# Fitting a helical minibinder to a TetR family regulator

How does a small protein cover a surface that is both oily and charged? Nonpolar side chains favor burial, while charged ones resist leaving water unless they find a partner. Our target, the C-terminal domain-containing protein of the TetR transcriptional regulator family from Methylophaga, poses this problem with a mostly helical site where leucines and aromatic rings lie beside arginines and a glutamate.

Target sequence: MIVFLLNTQHSPITRIRHYLEAGLQRIEAGQCKRGCLIGTLGQELSSQNETFRSRLDAVFETWKQQFSRCLQAAIHDGELPDDADIGALAEFLLSGWQGAILRAKMQQNVAPIRAFIHLMFKHVLTNQTARIE

Starting binder, 72 residues in three helices: SKDYSGYSEEEKDAAADELAEKLIAAARRHRAEGSEETQAEVDRAMTEFLEFYADPGRMDELMDVASAVLNN

Predicted complex (target, then binder):
């Protein structure tokens, strides 16, 4: 999946789009096959909660940084406005994607993920004021 | 710092399973022995497990792991 964010054959915004679309296809195609192992991990790591929490936060921070690099390149390439708030966009992308996944699991369909991708590229990651005229 | 970018989805599934099993085993040994050495083993296994998820492509899986660990 990070391979999409590093593929210089595509523009920075297209790399993010391909990344999210690949994630959609993965979630739509399959159930997580680690359910038993995930449950066992929860039981066995209960005494390690604080260490695990801090390391998880570091992983999420690494993800945000990878999106930020791609968004910065998008400003450089003219795909985003020069004054785009990269920090806010990266945070929204990460948090919004997580929220869409959670909602898709609750609804047992990928409609929330499709909606997130559609609105993200129609209204948020664009080099023009998002408005209906 | 293992590079999983060349792995198929099936190879990634197998790698994730192996890493999860190693972490479970390390946690069990530490619970039984409670030494600095077994804690270091847990730390190494946890590091390797989380490095697999440095690629955000399986964010949904890590969200499930986080829920299982932090809410248990």

Every structure and effect here is computed, and none has been confirmed by experiment. Each step makes two replacements in the parent sequence, meaning the best binder so far.

## 1. D17F and M46N

In the binder's first helix, Asp17 pairs with target Arg34 and touches Leu37. In the second, Met46 rests on target Phe52 and Arg55. The replacements are predicted to destabilize the complex severely, leaving no reliable binding arrangement. Losing a salt bridge could be responsible, as could putting a polar amide against an aromatic ring. We keep the parent sequence.

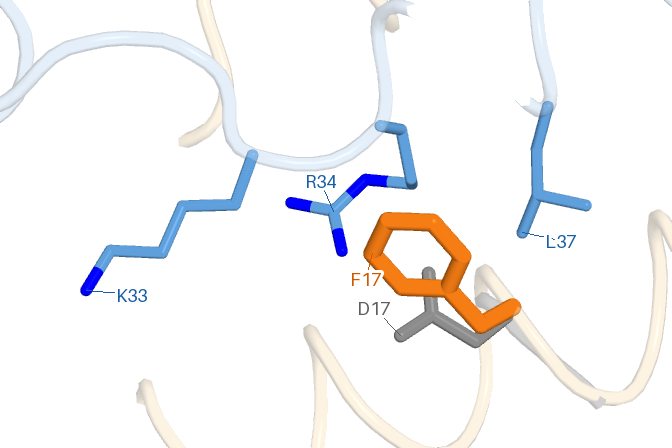
D17F overlaid on the earlier pose near target Lys33, Arg34 and Leu37, with the old side chain gray, the new one orange and target residues blue. These views use one predicted model apiece and draw its polar contacts as dashes; the text counts only contacts that most of the models share.

## 2. A27K and R28Y

Both first-helix residues lie against target Glu44, and Arg28 forms a salt bridge with it. Predicted stability is essentially unchanged. Lys27 hydrogen-bonds to the Glu44 backbone and to target Ser47, while Tyr28 keeps contact without the charge pairing. The new bonds may offset that loss and the lost contacts with target Gln48. Neither replacement is retained.

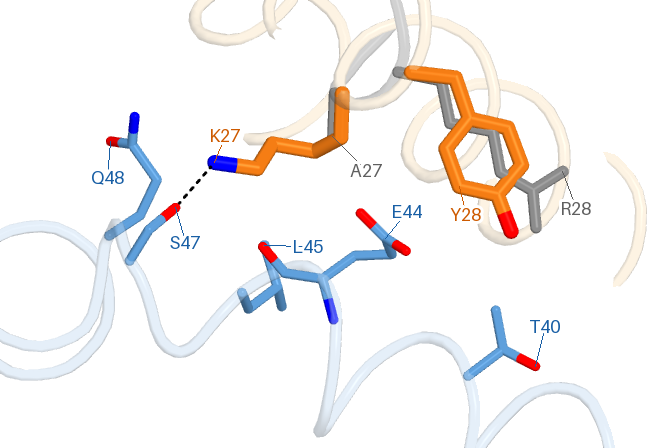
A27K and R28Y beside target Thr40, Glu44, Leu45, Ser47 and Gln48.

## 3. R31Y and D60Q

Binder Arg31 also pairs with target Glu44. Asp60, in the third helix, pairs with target Arg26, touches Ile27 and makes a backbone hydrogen bond with Lys105. Here the prediction is strong destabilization, with no dependable pose. Two salt bridges lose their charged binder partner at once, a plausible cause, though we cannot apportion the damage.

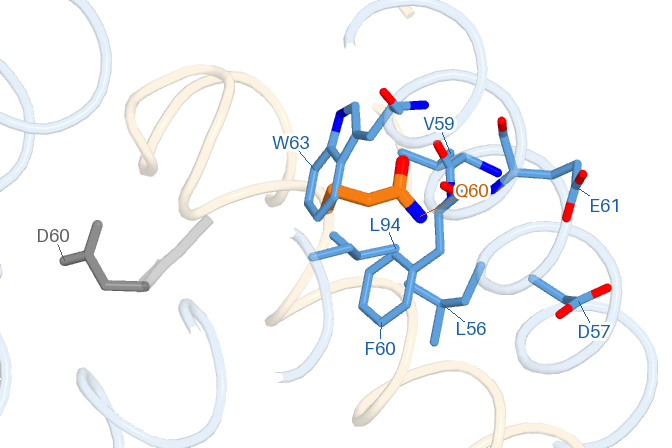
D60Q superimposed on the earlier pose, with target Leu56, Val59, Phe60, Trp63 and Leu94.

## 4. E61I and V69A

On the binder's third helix, Glu61 bridges target Arg26 and Arg34 and touches Cys32, while Val69 meets Leu45 and Phe52. This pair is predicted to destabilize the complex. Ile61 contacts target Ile38 instead of the arginines, and Ala69 keeps both neighbors and adds Gly42. The missing salt bridges seem the likelier cause, although alanine also offers less surface to bury. We discard both.

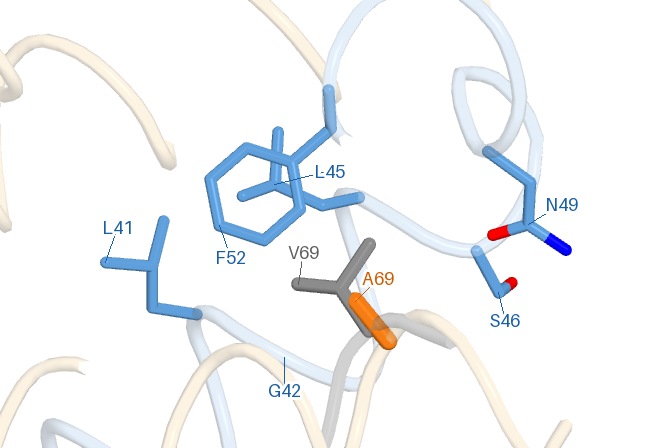
V69A among target Leu41, Gly42, Leu45 and Phe52.

## 5. A54K and S67K

Ala54, late in the binder's second helix, makes a backbone hydrogen bond with target Trp63. Ser67, in the third, has no consistent target contact. The two lysines are predicted to stabilize the complex, and both enter the parent sequence. Lys54 preserves the Trp63 bond, adds one with target Gln66 and lies against Thr62, while Lys67 still has no steady partner. The longer reach at position 54 may explain the gain, but an indirect contribution from Lys67 remains possible.

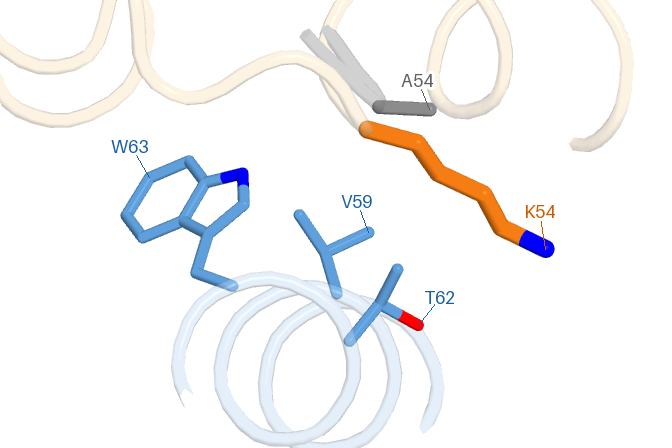
A54K next to target Val59, Thr62 and Trp63.

## 6. V42Y and E61L

Val42, in the binder's second helix, touches target Gln48, and Glu61 pairs with Arg26 and Arg34. A large predicted destabilization follows. Tyr42 extends to target Leu45, but Leu61 only grazes the arginines, and binder Gln39 loses its hydrogen bond to Gln48. As in step 4, hydrocarbon appears a poor substitute for a carboxylate between two positive charges, though the bulky tyrosine may share the blame.

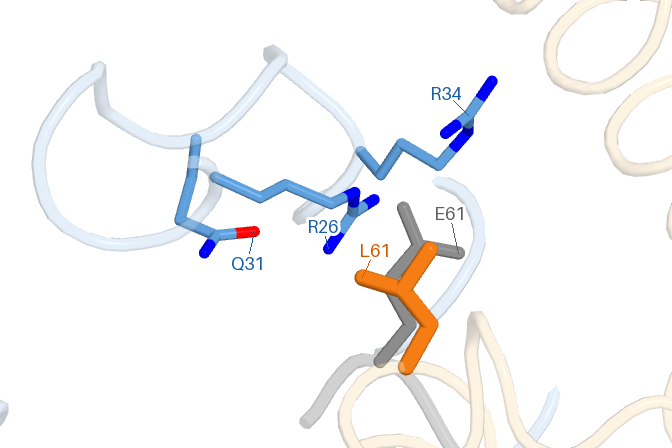
E61L near target Arg26, Gln31 and Arg34.

## 7. Y53L and K54A

Both binder residues make backbone hydrogen bonds with target Trp63, and Lys54 also engages Thr62 and Gln66. The variant is predicted to destabilize the complex so much that no credible pose emerges. Alanine at 54 supported a pose in the starting binder, so suspicion falls on Y53L. A backbone bond needs no particular side chain, however, so the contacts do not explain this. The tyrosine might support the binder's own fold.

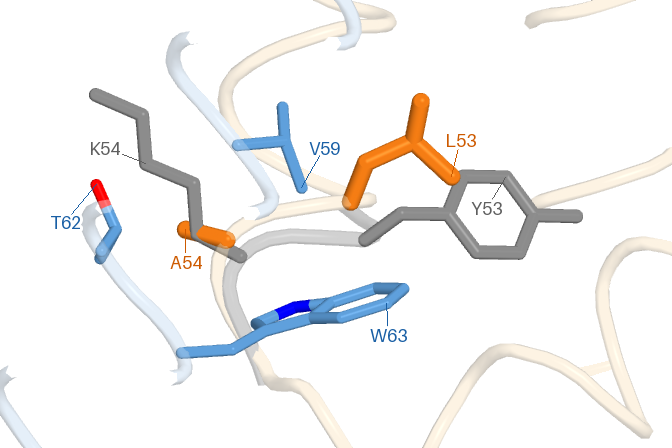
K54A and Y53L placed on the earlier pose beside target Val59, Thr62 and Trp63.

## 8. I24D and R58S

Ile24, in the binder's first helix, sits on target Thr40 and Leu41. Arg58, in a loop, touches target Arg26 and brings like charge close to both it and Arg34. Predicted stability falls sharply. Asp24 contacts Leu37 and approaches the negative Glu44, while Ser58 hardly reaches Arg26. Any relief from removing the arginine is probably outweighed by trading nonpolar packing for a carboxylate near another acid.

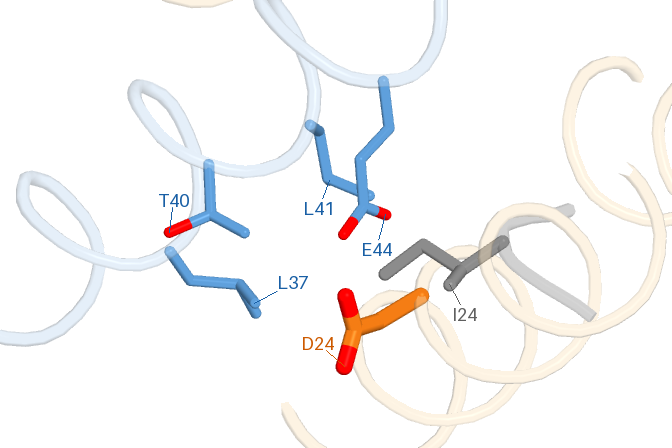
I24D with target Leu37, Thr40, Leu41 and Glu44.

## 9. L50V and D60S

Leu50, in the binder's second helix, lies against target Arg55 and Val59. Asp60 pairs with Arg26 and touches Ile27 and Ile101. Together the replacements are predicted to destabilize the complex. Val50 keeps its neighbors and adds Phe52, whereas Ser60 retains only Ile101. That points toward the lost salt bridge, although valine also suits a helix less well than leucine. The parent sequence stands.

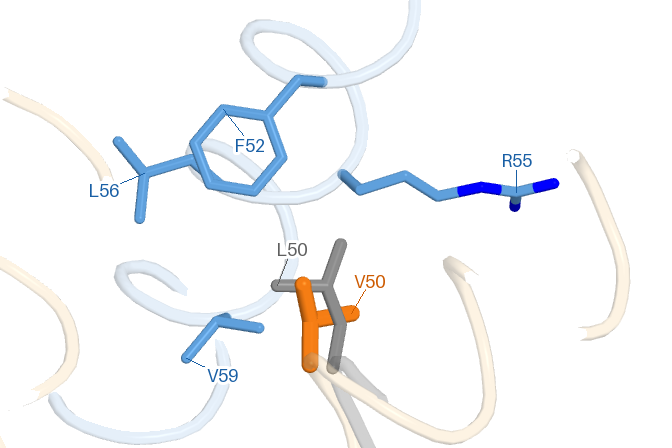
L50V facing target Phe52, Arg55, Leu56 and Val59.

## 10. K12F and T47Y

Binder Lys12, in the first helix, just brushes target Met1, and Thr47, in the second, hydrogen-bonds to Arg55. With two aromatic rings, the complex is predicted to be far less stable, and its arrangement is uncertain. Tyrosine may be too large to reproduce threonine's close polar contact, but an effect of Phe12 cannot be excluded.

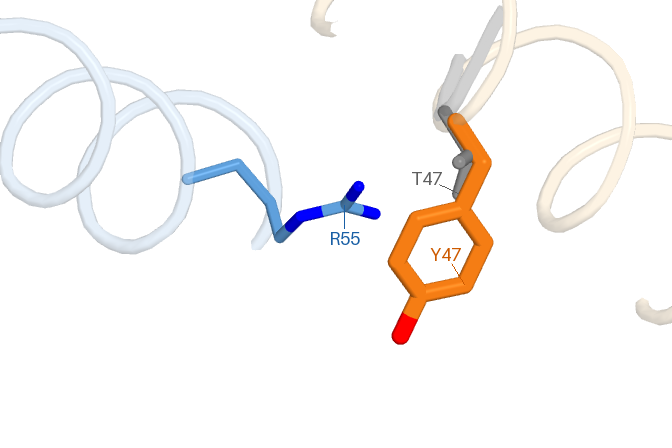
T47Y overlaid on the earlier pose at target Arg55.

## 11. A16W and R58K

Ala16, in the binder's first helix, makes marginal contact with target Arg34, and Arg58 lies against Arg26, close to both positive charges. This combination is predicted to destabilize the complex greatly, and no trustworthy pose remains. Tryptophan may crowd a space that alanine fits. Lysine preserves the charge, yet both variants that replace Arg58 fare badly, so we cannot assume that replacement is harmless.

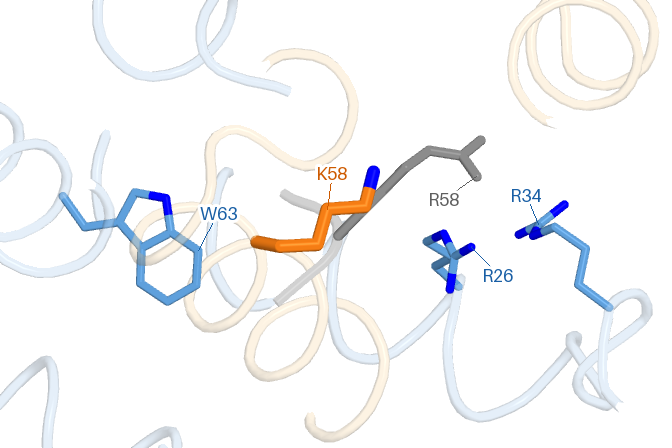
R58K set onto the earlier pose near target Arg26, Arg34 and Trp63.

## 12. D13H and H30E

On the binder's first helix, Asp13 forms a salt bridge with target Arg34, while His30 scarcely meets Gln48. Again we see a large predicted destabilization without a reliable pose. Histidine cannot supply aspartate's negative charge, so weaker pairing with Arg34 is a reasonable explanation, although Glu30 is never tested alone.

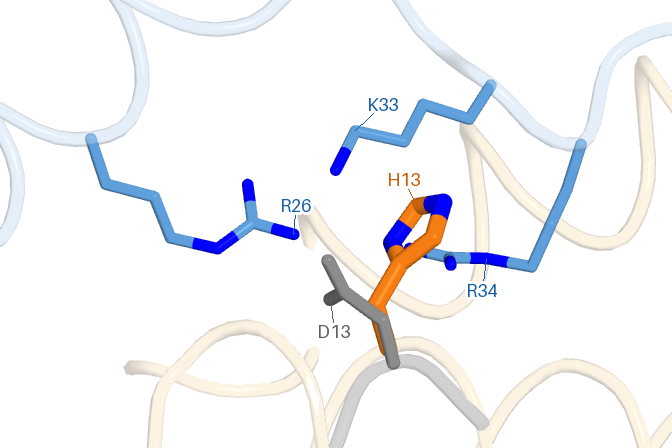
D13H superimposed on the earlier pose by target Arg26, Lys33 and Arg34.

## 13. R28Q and L62I

Binder Arg28 pairs with target Glu44, and Leu62, in the third helix, nestles against Leu56 and Trp63. These modest-looking replacements are predicted to destabilize the complex substantially. Gln28 still touches Glu44 but has no salt bridge, and Ile62 keeps the same partners. Step 2 loses that bridge without a net cost, though with a new lysine next door. Either that compensation matters or isoleucine's branching fits poorly, and the contacts cannot decide.

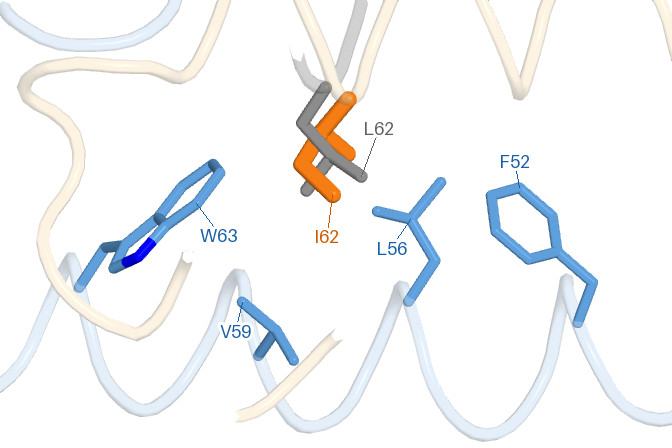
L62I amid target Phe52, Leu56, Val59 and Trp63.

## 14. M46W and E61Q

Binder Met46 fits against target Thr51, Phe52 and Arg55, while Glu61 bridges Arg26 and Arg34. The result is severe predicted destabilization, with no convincing pose. Glutamine keeps glutamate's shape without its charge, consistent with the earlier losses at position 61. The rigid tryptophan may also overfill methionine's space.

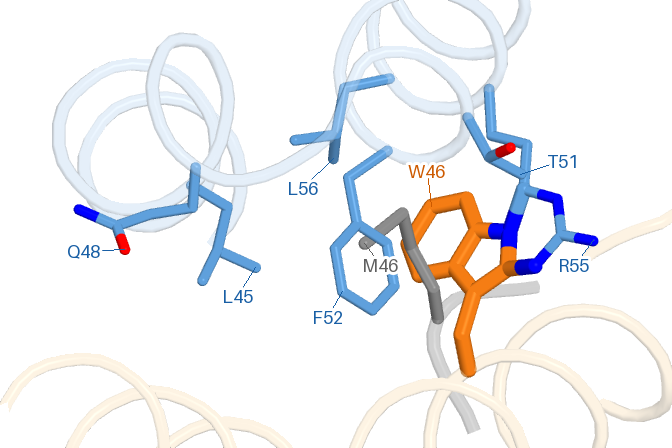
M46W placed on the earlier pose among target Leu45, Thr51, Phe52 and Arg55.

## 15. M46L and T47D

Binder Met46 touches target Thr51, Phe52 and Arg55, and its neighbor Thr47 hydrogen-bonds to that arginine. This pair leaves predicted stability about where it was. Leu46 preserves methionine's contacts, and Asp47 forms a salt bridge with Arg55. Similar size and compatible chemistry probably explain the tolerance, but with no clear gain we keep the parent sequence.

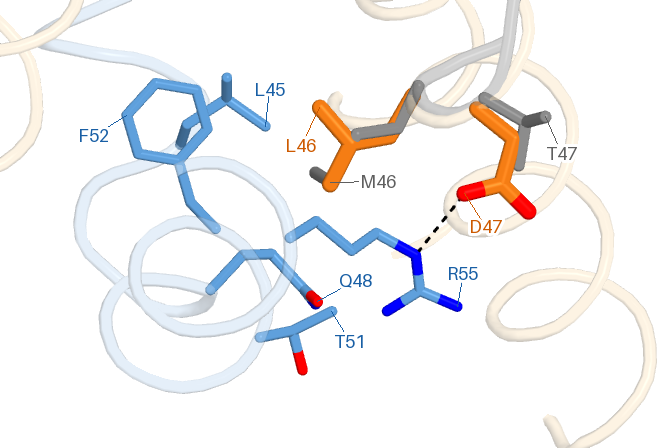
M46L and T47D against target Thr51, Phe52 and Arg55.

## 16. L50T and D60G

We return to binder Leu50, on target Arg55 and Val59, and Asp60, which engages Arg26, Ile27 and Ile101. These replacements are predicted to destabilize the complex markedly. Thr50 keeps only Arg55, and Gly60 makes just glancing contact with Ile101 and Lys105. Compared with step 9, a more polar residue at 50 and a helix-loosening glycine at 60 may compound the missing salt bridge.

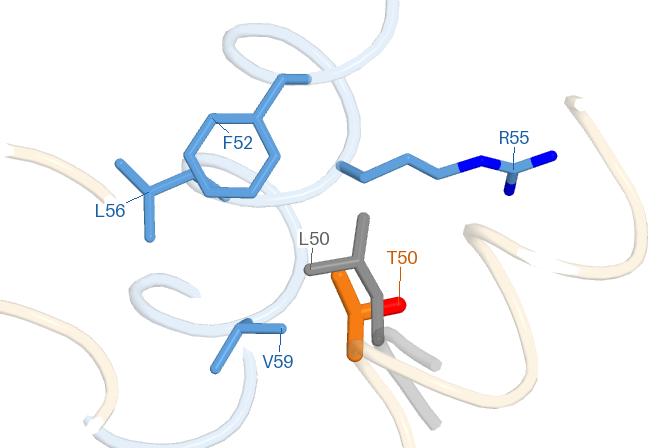
L50T beside target Phe52, Arg55, Leu56 and Val59.

## 17. R31K and P56E

Binder Arg31 pairs with target Glu44, and Pro56, at the end of the second helix, rests on Tyr19, Trp63 and Phe67. The pair is predicted to stabilize the complex and joins the parent sequence. Lys31 keeps the salt bridge and also packs against Glu44. Glu56 gives up proline's aromatic contacts and forms backbone-to-backbone hydrogen bonds with target Met1 and Ile2. Unlike proline, it has an amide hydrogen to donate, which may help, though neither replacement is tested separately.

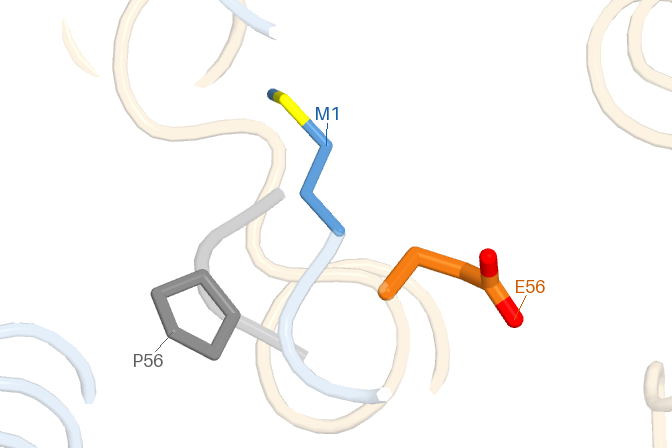
P56E near target Met1, with the old binder superimposed on the new pose.

## What the predictions favor

The best binder carries R31K, A54K, P56E and S67K. It has a confidently modelled interface and is predicted to form a far more stable complex than the starting sequence.

Final sequence: SKDYSGYSEEEKDAAADELAEKLIAAARRHKAEGSEETQAEVDRAMTEFLEFYKDEGRMDELMDVAKAVLNN

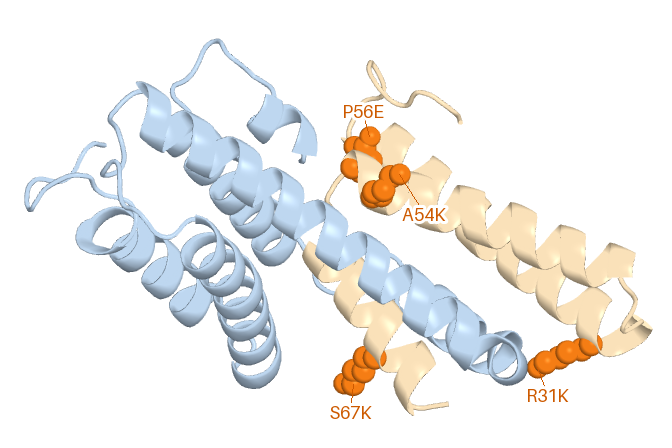
The whole final complex, with the target pale blue, the binder pale orange and side chains that differ from the start as orange spheres.

The predictions favor matched charges around a nonpolar center, though paired replacements leave individual contributions uncertain. Acids at binder positions 13, 17 and 61 meet target Arg34, Asp60 meets Arg26, and Asp64 meets Lys105. Positive residues at 28 and 31 face target Glu44.

For packing, the models favor medium-sized nonpolar side chains: binder Ile24 on target Leu41, methionine or leucine at 46 on Phe52, Leu50 on Phe52 and Leu56, and Leu62 on Trp63. Binder Met59 and Met63, never varied, cover the patch around target Phe60 and Gln98. Near target Arg55, threonine or aspartate suits position 47. The best design also keeps Tyr53 and Arg58, places a long lysine at 54 and frees the backbone at 56 for hydrogen bonding.

The predictions argue against neutralizing the acids that face the target's arginines, placing an acid at 24, shortening Leu50, or introducing large rings at 16, 46 and 47.